# Mutating a helical minibinder against a DUF5666 domain

The target was a DUF5666 domain-containing protein from an Alphaproteobacteria bacterium.

Target sequence: MPSRFVLGTTLLGVLVAPLNSFAQSAPLPYGMVKVGDQTKQSIGIVQQLQNGDRACYMVLKDTRGKEFTELASFDFCSWNIIGKRVTLTYRIEEVMAESCQGNPRCMKKDKVALIVDVKVMR

Starting binder: QSKKEEIRQLLKQLKQDMKRYKFLQERLRFLEEQLEEEDRAEKGPKDDKEARRKERKRKSLLREIARMLKQLEYTRKRIQINKRELKRLEKSA

In silico complex, binder last:
Amino acid sequence: MPSRFVLGTTLLGVLVAPLNSFAQSAPLPYGMVKVGDQTKQSIGIVQQLQNGDRACYMVLKDTRGKEFTELASFDFCSWNIIGKRVTLTYRIEEVMAESCQGNPRCMKKDKVALIVDVKVMR
Amino acid sequence: QSKKEEIRQLLKQLKQDMKRYKFLQERLRFLEEQLEEEDRAEKGPKDDKEARRKERKRKSLLREIARMLKQLEYTRKRIQINKRELKRLEKSA
Repeated sequence: MPSRFVLGTTLLGVLVAPLNSFAQSAPLPYGMVKVGDQTKQSIGIVQQLQNGDRACYMVLKDTRGKEFTELASFDFCSWNIIGKRVTLTYRIEEVMAESCQGNPRCMKKDKVALIVDVKVMR
Repeated sequence: QSKKEEIRQLLKQLKQDMKRYKFLQERLRFLEEQLEEEDRAEKGPKDDKEARRKERKRKSLLREIARMLKQLEYTRKRIQINKRELKRLEKSA
């Protein structure tokens, strides 16, 4: 019986690297914040403000010039911040649910990452 | 030509704001109805858990009512300002 089992080869290279990465969360890049389970941009240049039925819709450009849209407290739609670089603070808040479809008598709510503070940078 | 475009933009904004104003009024009326129903409940809460739930609902309604009142005032002022600007542009045409 040839018991020449070349079994002692190559099974050991797989174990190690992925598990170490999985155990540790990376720090967030500059201009990113954690809000609940989400990662959101905390810096942008305000491009547009639009009043909606659920919130103030804020369109911004990030540090790479890429557009992103966020929900903000209604108050910010009256601020003179278009064109300004801002820092954003978010909170998980309840707003009128999107499934309400603009019905003012709907009690359904969505939990969203809502901009609740805006600070103008230089 | 650019004045006609300014008038069109103002009319579009006014239409959006008047629609928003009507929405806010109806939402406010509905929320006030909900608050009245909450206050009129035939029986008080059965236990502390129900009492806390009712109080959270009442606070939530009051908070949203306050927000609707603030947004109504802002929207009303913007409509008023834009109506005046529209009249000014139409007279100078």

All structures and binding outcomes here were predicted computationally, and none was measured in an experiment.

## Around the target's S78 and P104

Round 1 made K4→E/Q13→K/Q16→N/Y74→L in the binder. Y74, on helix 2, had rested against the target's S78. On helix 1, Q16 had grazed the target's Q50, while K4 and Q13 had no lasting contact. Predicted binding was stronger, and all four mutations were kept. L74 only brushed S78 and the other new residues held no contact, so the interface did not explain the gain.

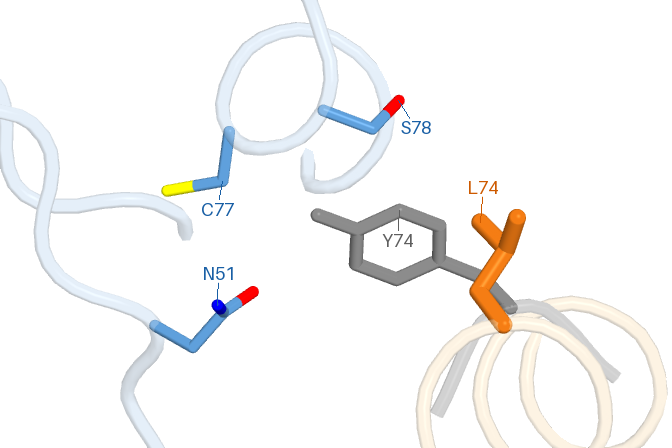
Y74→L near target N51, C77 and S78, with the old side chain gray, the new one orange and target residues blue. Here and below, any dashes link polar atoms that lie close in one sampled model; the description keeps to bonds found in a majority of the models.

Round 2 tried R20→Q/F23→Y/E33→V/K70→Y. R20 had lain against the target's N51 and hydrogen-bonded to its G52 backbone, and F23 had covered target D53, M96 and P104. E33 and K70 had formed salt bridges with target R105 and D75, respectively. The variant was predicted to bind far more weakly and was dropped. Q20 preserved the arginine's contacts, but Y23 lost M96 and both bridges disappeared, plausibly costing hydrophobic and electrostatic support together.

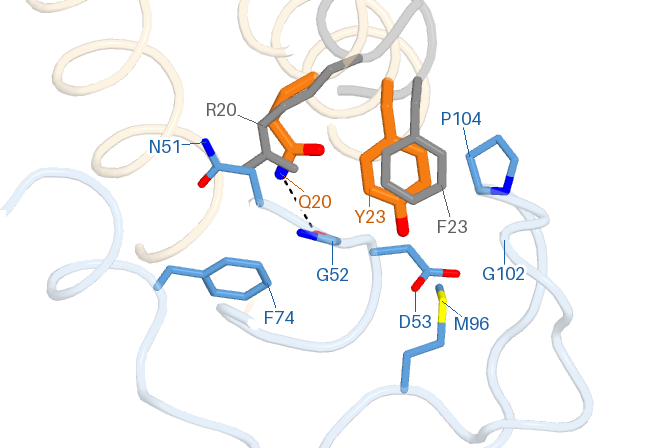
F23→Y and R20→Q beside target N51, G52, D53, M96 and P104.

Round 3 introduced E26→K/L74→S, where E26 had leaned on the target's P104 and L74 had skimmed its S78. The predicted effect was strongly negative. K26 still met P104 and S74 grazed target D75 and S78, but the binder's F23 lost target D53. A positive charge so near the target's R105 may have been unfavorable.

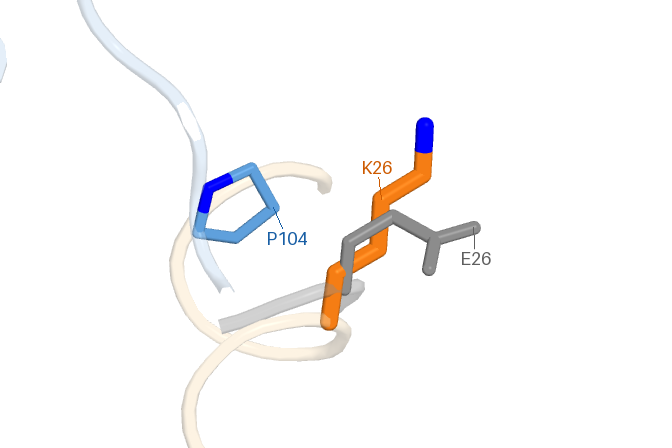
E26→K next to target P104.

Round 4 combined F23→T/F30→N/L61→A/E64→I. Besides F23's patch, this affected F30's packing on target R105 and M107, L61's light touch on M107, and E64's salt bridge to target K109. Predicted binding was much weaker, with no reliable placement of the binder. Small polar side chains probably could not cover the loop as the aromatic rings had.

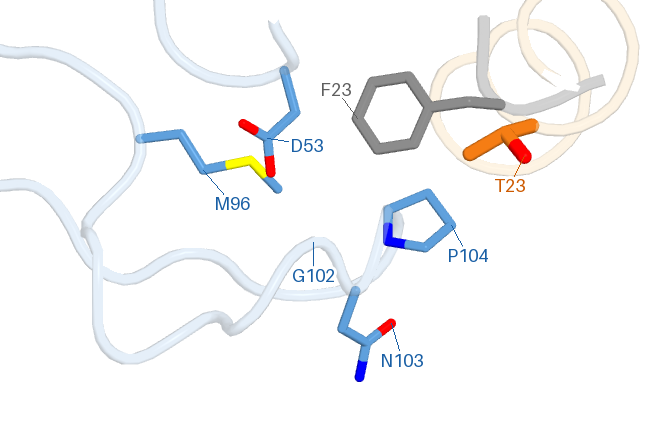
F23→T, overlaid on the earlier pose, near target D53, M96 and P104.

## The target's N51, G52 and flanking charges

In round 5, R20→E/L61→A/E64→A/L74→A replaced binder residues touching the target's N51 and G52, M107, K109 and S78, respectively. Predicted binding fell sharply, and the pose was too uncertain to read. A64 could not form a salt bridge, and E20 may have been repelled by the target's nearby D53.

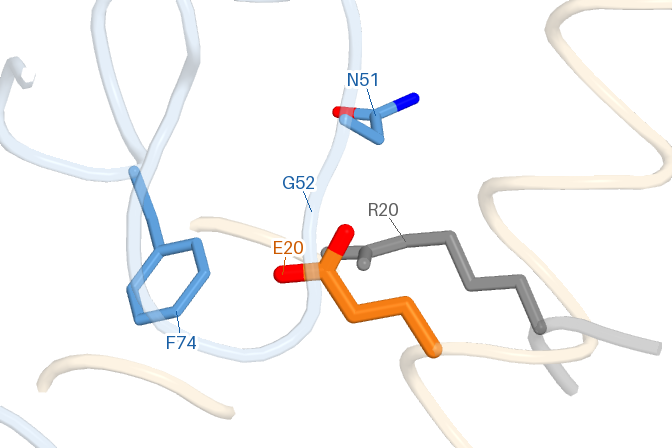
R20→E near target N51, G52 and F74.

Round 6 made E26→Y/R27→M/E33→K/Q71→K. R27 had lain across target M96 and P104 and hydrogen-bonded to the backbone of P104 and C106, despite the like charge of K109 nearby. E26 had touched target P104, E33 R105, and Q71 F74. This variant was predicted to bind much more weakly and found no dependable pose. Methionine cannot donate arginine's hydrogen bonds, and K33 likely turned attraction to R105 into repulsion.

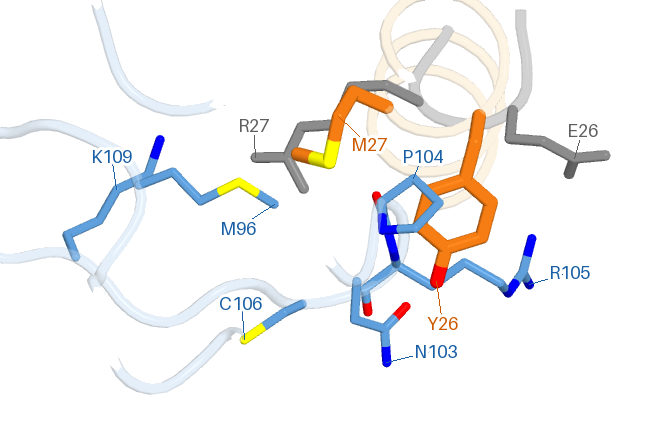
R27→M and E26→Y, overlaid on the earlier pose, by target M96 and N103 through C106.

Round 7 paired R20→A/K70→D, at the binder's links to target N51, G52 and D75. The predicted effect was large and negative. Neither new residue held a contact. Alanine was presumably too short to reach, while aspartate offered D75 a like charge.

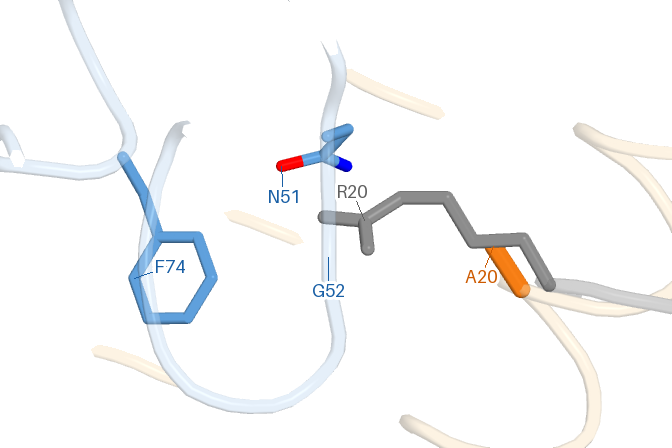
R20→A near target N51, G52 and F74.

## The target's M96 and 102–107 loop

Round 8 tested R27→K/L74→M, changing the arginine on the target's M96 and loop backbone and the leucine near its S78. Predicted binding was far weaker. K27 kept the backbone hydrogen bonds and P104 packing but lost M96, while M74 settled against target D75. Arginine's broad, flat end may matter beyond its charge, though M74 could share the blame.

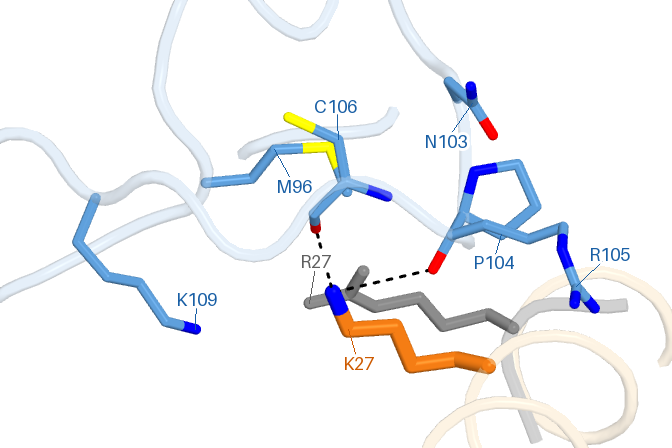
R27→K beside target M96, P104, C106 and K109.

Round 9 brought R20→H/F30→G/E33→D/E64→D. R20 had engaged target N51 and G52, F30 had covered R105 and M107, and the glutamates had paired with R105 and K109. The design was predicted to bind more weakly. Both aspartates kept their bridges. H20 met target N51 and F74 but lacked the G52 hydrogen bond, and G30 hardly reached the loop, making these two the likelier causes.

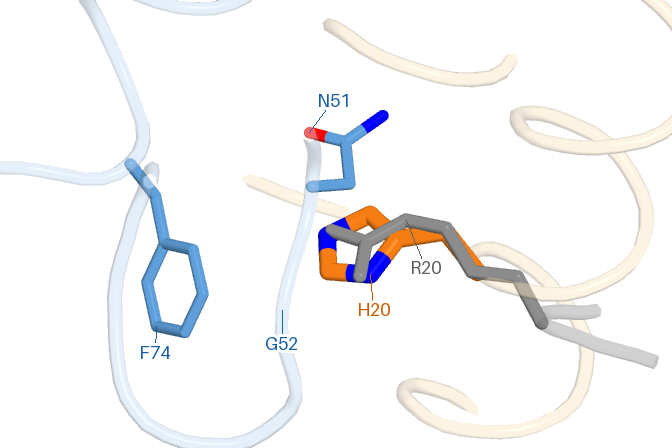
R20→H beside target N51, G52 and F74.

Round 10 changed helix 2 with L61→R/M68→N. L61 had brushed the target's M107, and M68 had rested on its F74. The predicted effect was negative. R61 lay more fully against M107, but N68 lost F74, suggesting that the aromatic ring favored a longer, nonpolar neighbor.

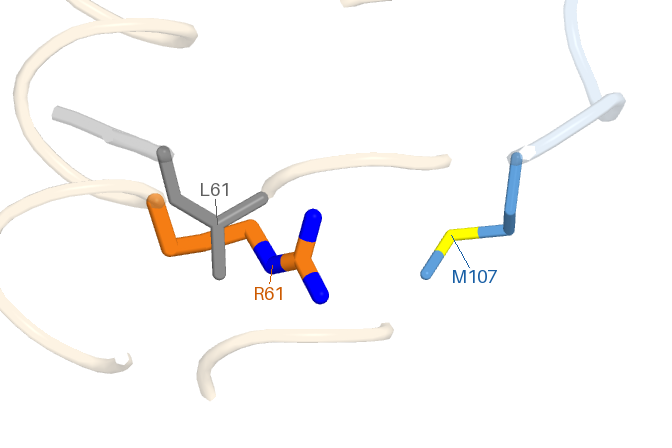
L61→R next to target M107.

Round 11 made F23→W/R78→M. F23 had covered target D53, M96 and P104, while the binder's R78 had grazed target N51. This design was predicted to bind more tightly, and both mutations were carried forward. W23 kept the patch, extended to target G102 and hydrogen-bonded to its backbone, whereas M78 held no contact. The larger indole ring with its NH donor was the likelier source of the gain.

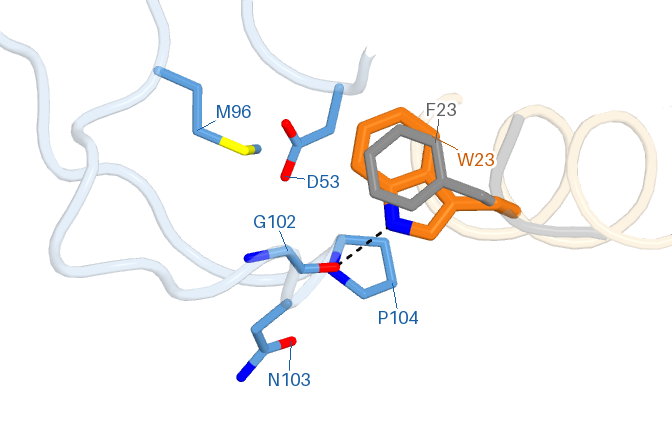
F23→W against target D53, M96, G102 and P104.

Round 12 applied R20→G/R27→Q/E64→T/Q71→D to that design, at its contacts with target N51 and G52, M96 and the loop, K109, and F74. Predicted binding was far weaker, and the binder could not be placed with confidence. Shortening side chains on both helices probably removed too much reach at once.

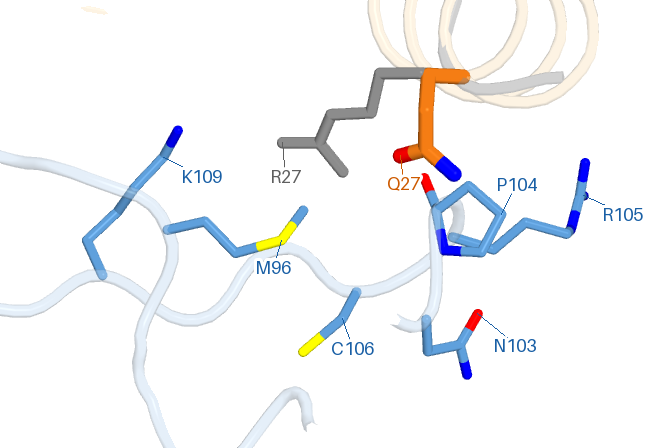
R27→Q, overlaid on the earlier pose, near target M96, P104 and C106.

Round 13 tried W23→F/A41→K. W23 had been hydrogen-bonded to the target's G102, and A41, in the binder's loop, had no steady contact. Predicted binding was weaker than for the best design so far. F23 touched the same residues without the hydrogen bond, K41 made no lasting contact, and the binder's M68 lost target F74. This supported a role for the indole NH without isolating it.

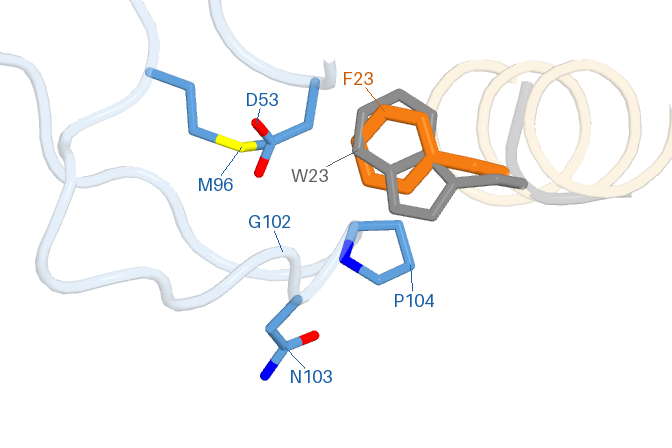
W23→F against target D53, M96, G102 and P104.

Round 14 combined W23→F/R27→F/Q34→K/L74→K. W23 and R27 had gripped the target's loop backbone, while Q34 and L74 had skimmed its M107 and S78. The predicted effect was heavily negative. Both phenylalanines met P104, but neither could donate a side-chain hydrogen bond, a likely cost. F27 also lost M96, K34 held no contact, and K74 merely took over K70's bridge to target D75.

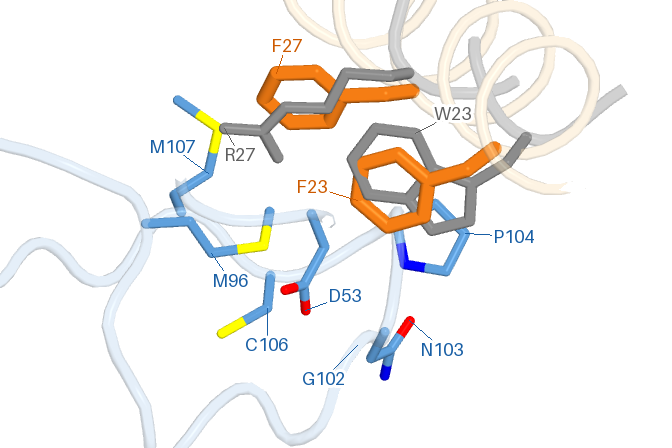
W23→F and R27→F by target M96, G102, P104 and C106.

## The target's F74 and loop backbone

Round 15 made R20→F/R27→H/M68→L/Q71→E. The arginines had bonded to the target backbone at G52, P104 and C106, and M68 and Q71 had both contacted its F74. The variant was predicted to bind far more weakly, with no trustworthy pose. Rings probably could not reproduce the arginines' long-reaching hydrogen bonds.

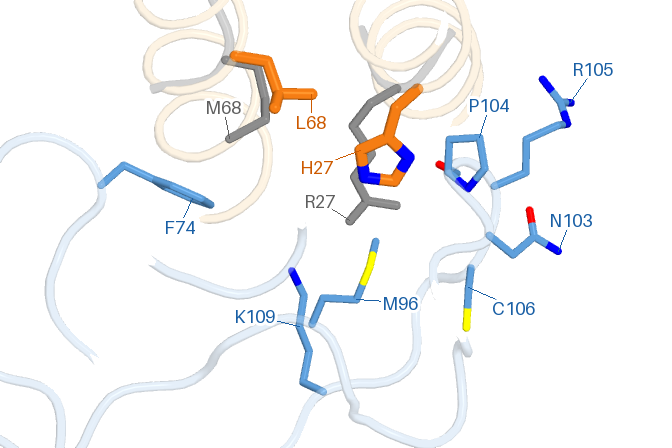
R27→H and M68→L, overlaid on the earlier pose, near target F74, M96 and P104.

Round 16 paired W23→N/R27→V, replacing residues that had shared the target's M96 and P104 and bonded to its loop backbone. Predicted binding dropped steeply, leaving the placement unresolved. These smaller side chains likely left that surface uncovered.

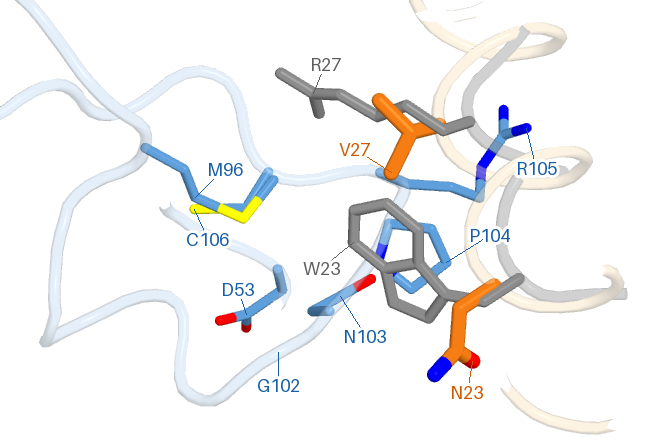
R27→V and W23→N, overlaid on the earlier pose, near target M96, G102, P104 and C106.

## What the target wants from a binder

The best design overall came from round 11 and carried K4→E/Q13→K/Q16→N/F23→W/Y74→L/R78→M. It was predicted to bind far more tightly than the start, with a confidently modelled interface.

Final binder: QSKEEEIRQLLKKLKNDMKRYKWLQERLRFLEEQLEEEDRAEKGPKDDKEARRKERKRKSLLREIARMLKQLELTRKMIQINKRELKRLEKSA

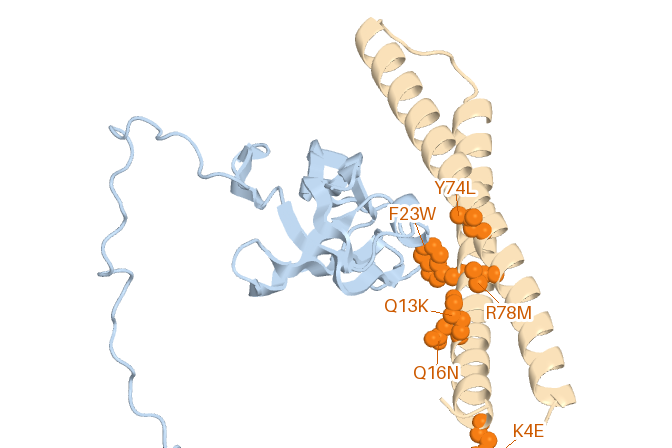
The final complex, with the target pale blue, the binder pale orange and mutated side chains as orange spheres.

Every round changed several residues, so individual preferences remain inferences. The predictions favor helix 1 side chains that both cover the target and hydrogen-bond to its backbone: tryptophan at binder position 23 for M96, P104 and G102, arginine at 27 for M96, P104 and C106, and arginine at 20 for N51 and G52. They also favor a large hydrophobic residue at 30, over target R105 and M107, with methionine at 68 and glutamine at 71 against target F74.

Around these contacts, the predictions favor complementary charges: acids at binder positions 26 and 33 for target R105, an acid at 64 for K109, and lysine at 70 for D75. They argue against reversing those charges, shrinking the aromatics at 23 and 30, or replacing R27, even with lysine.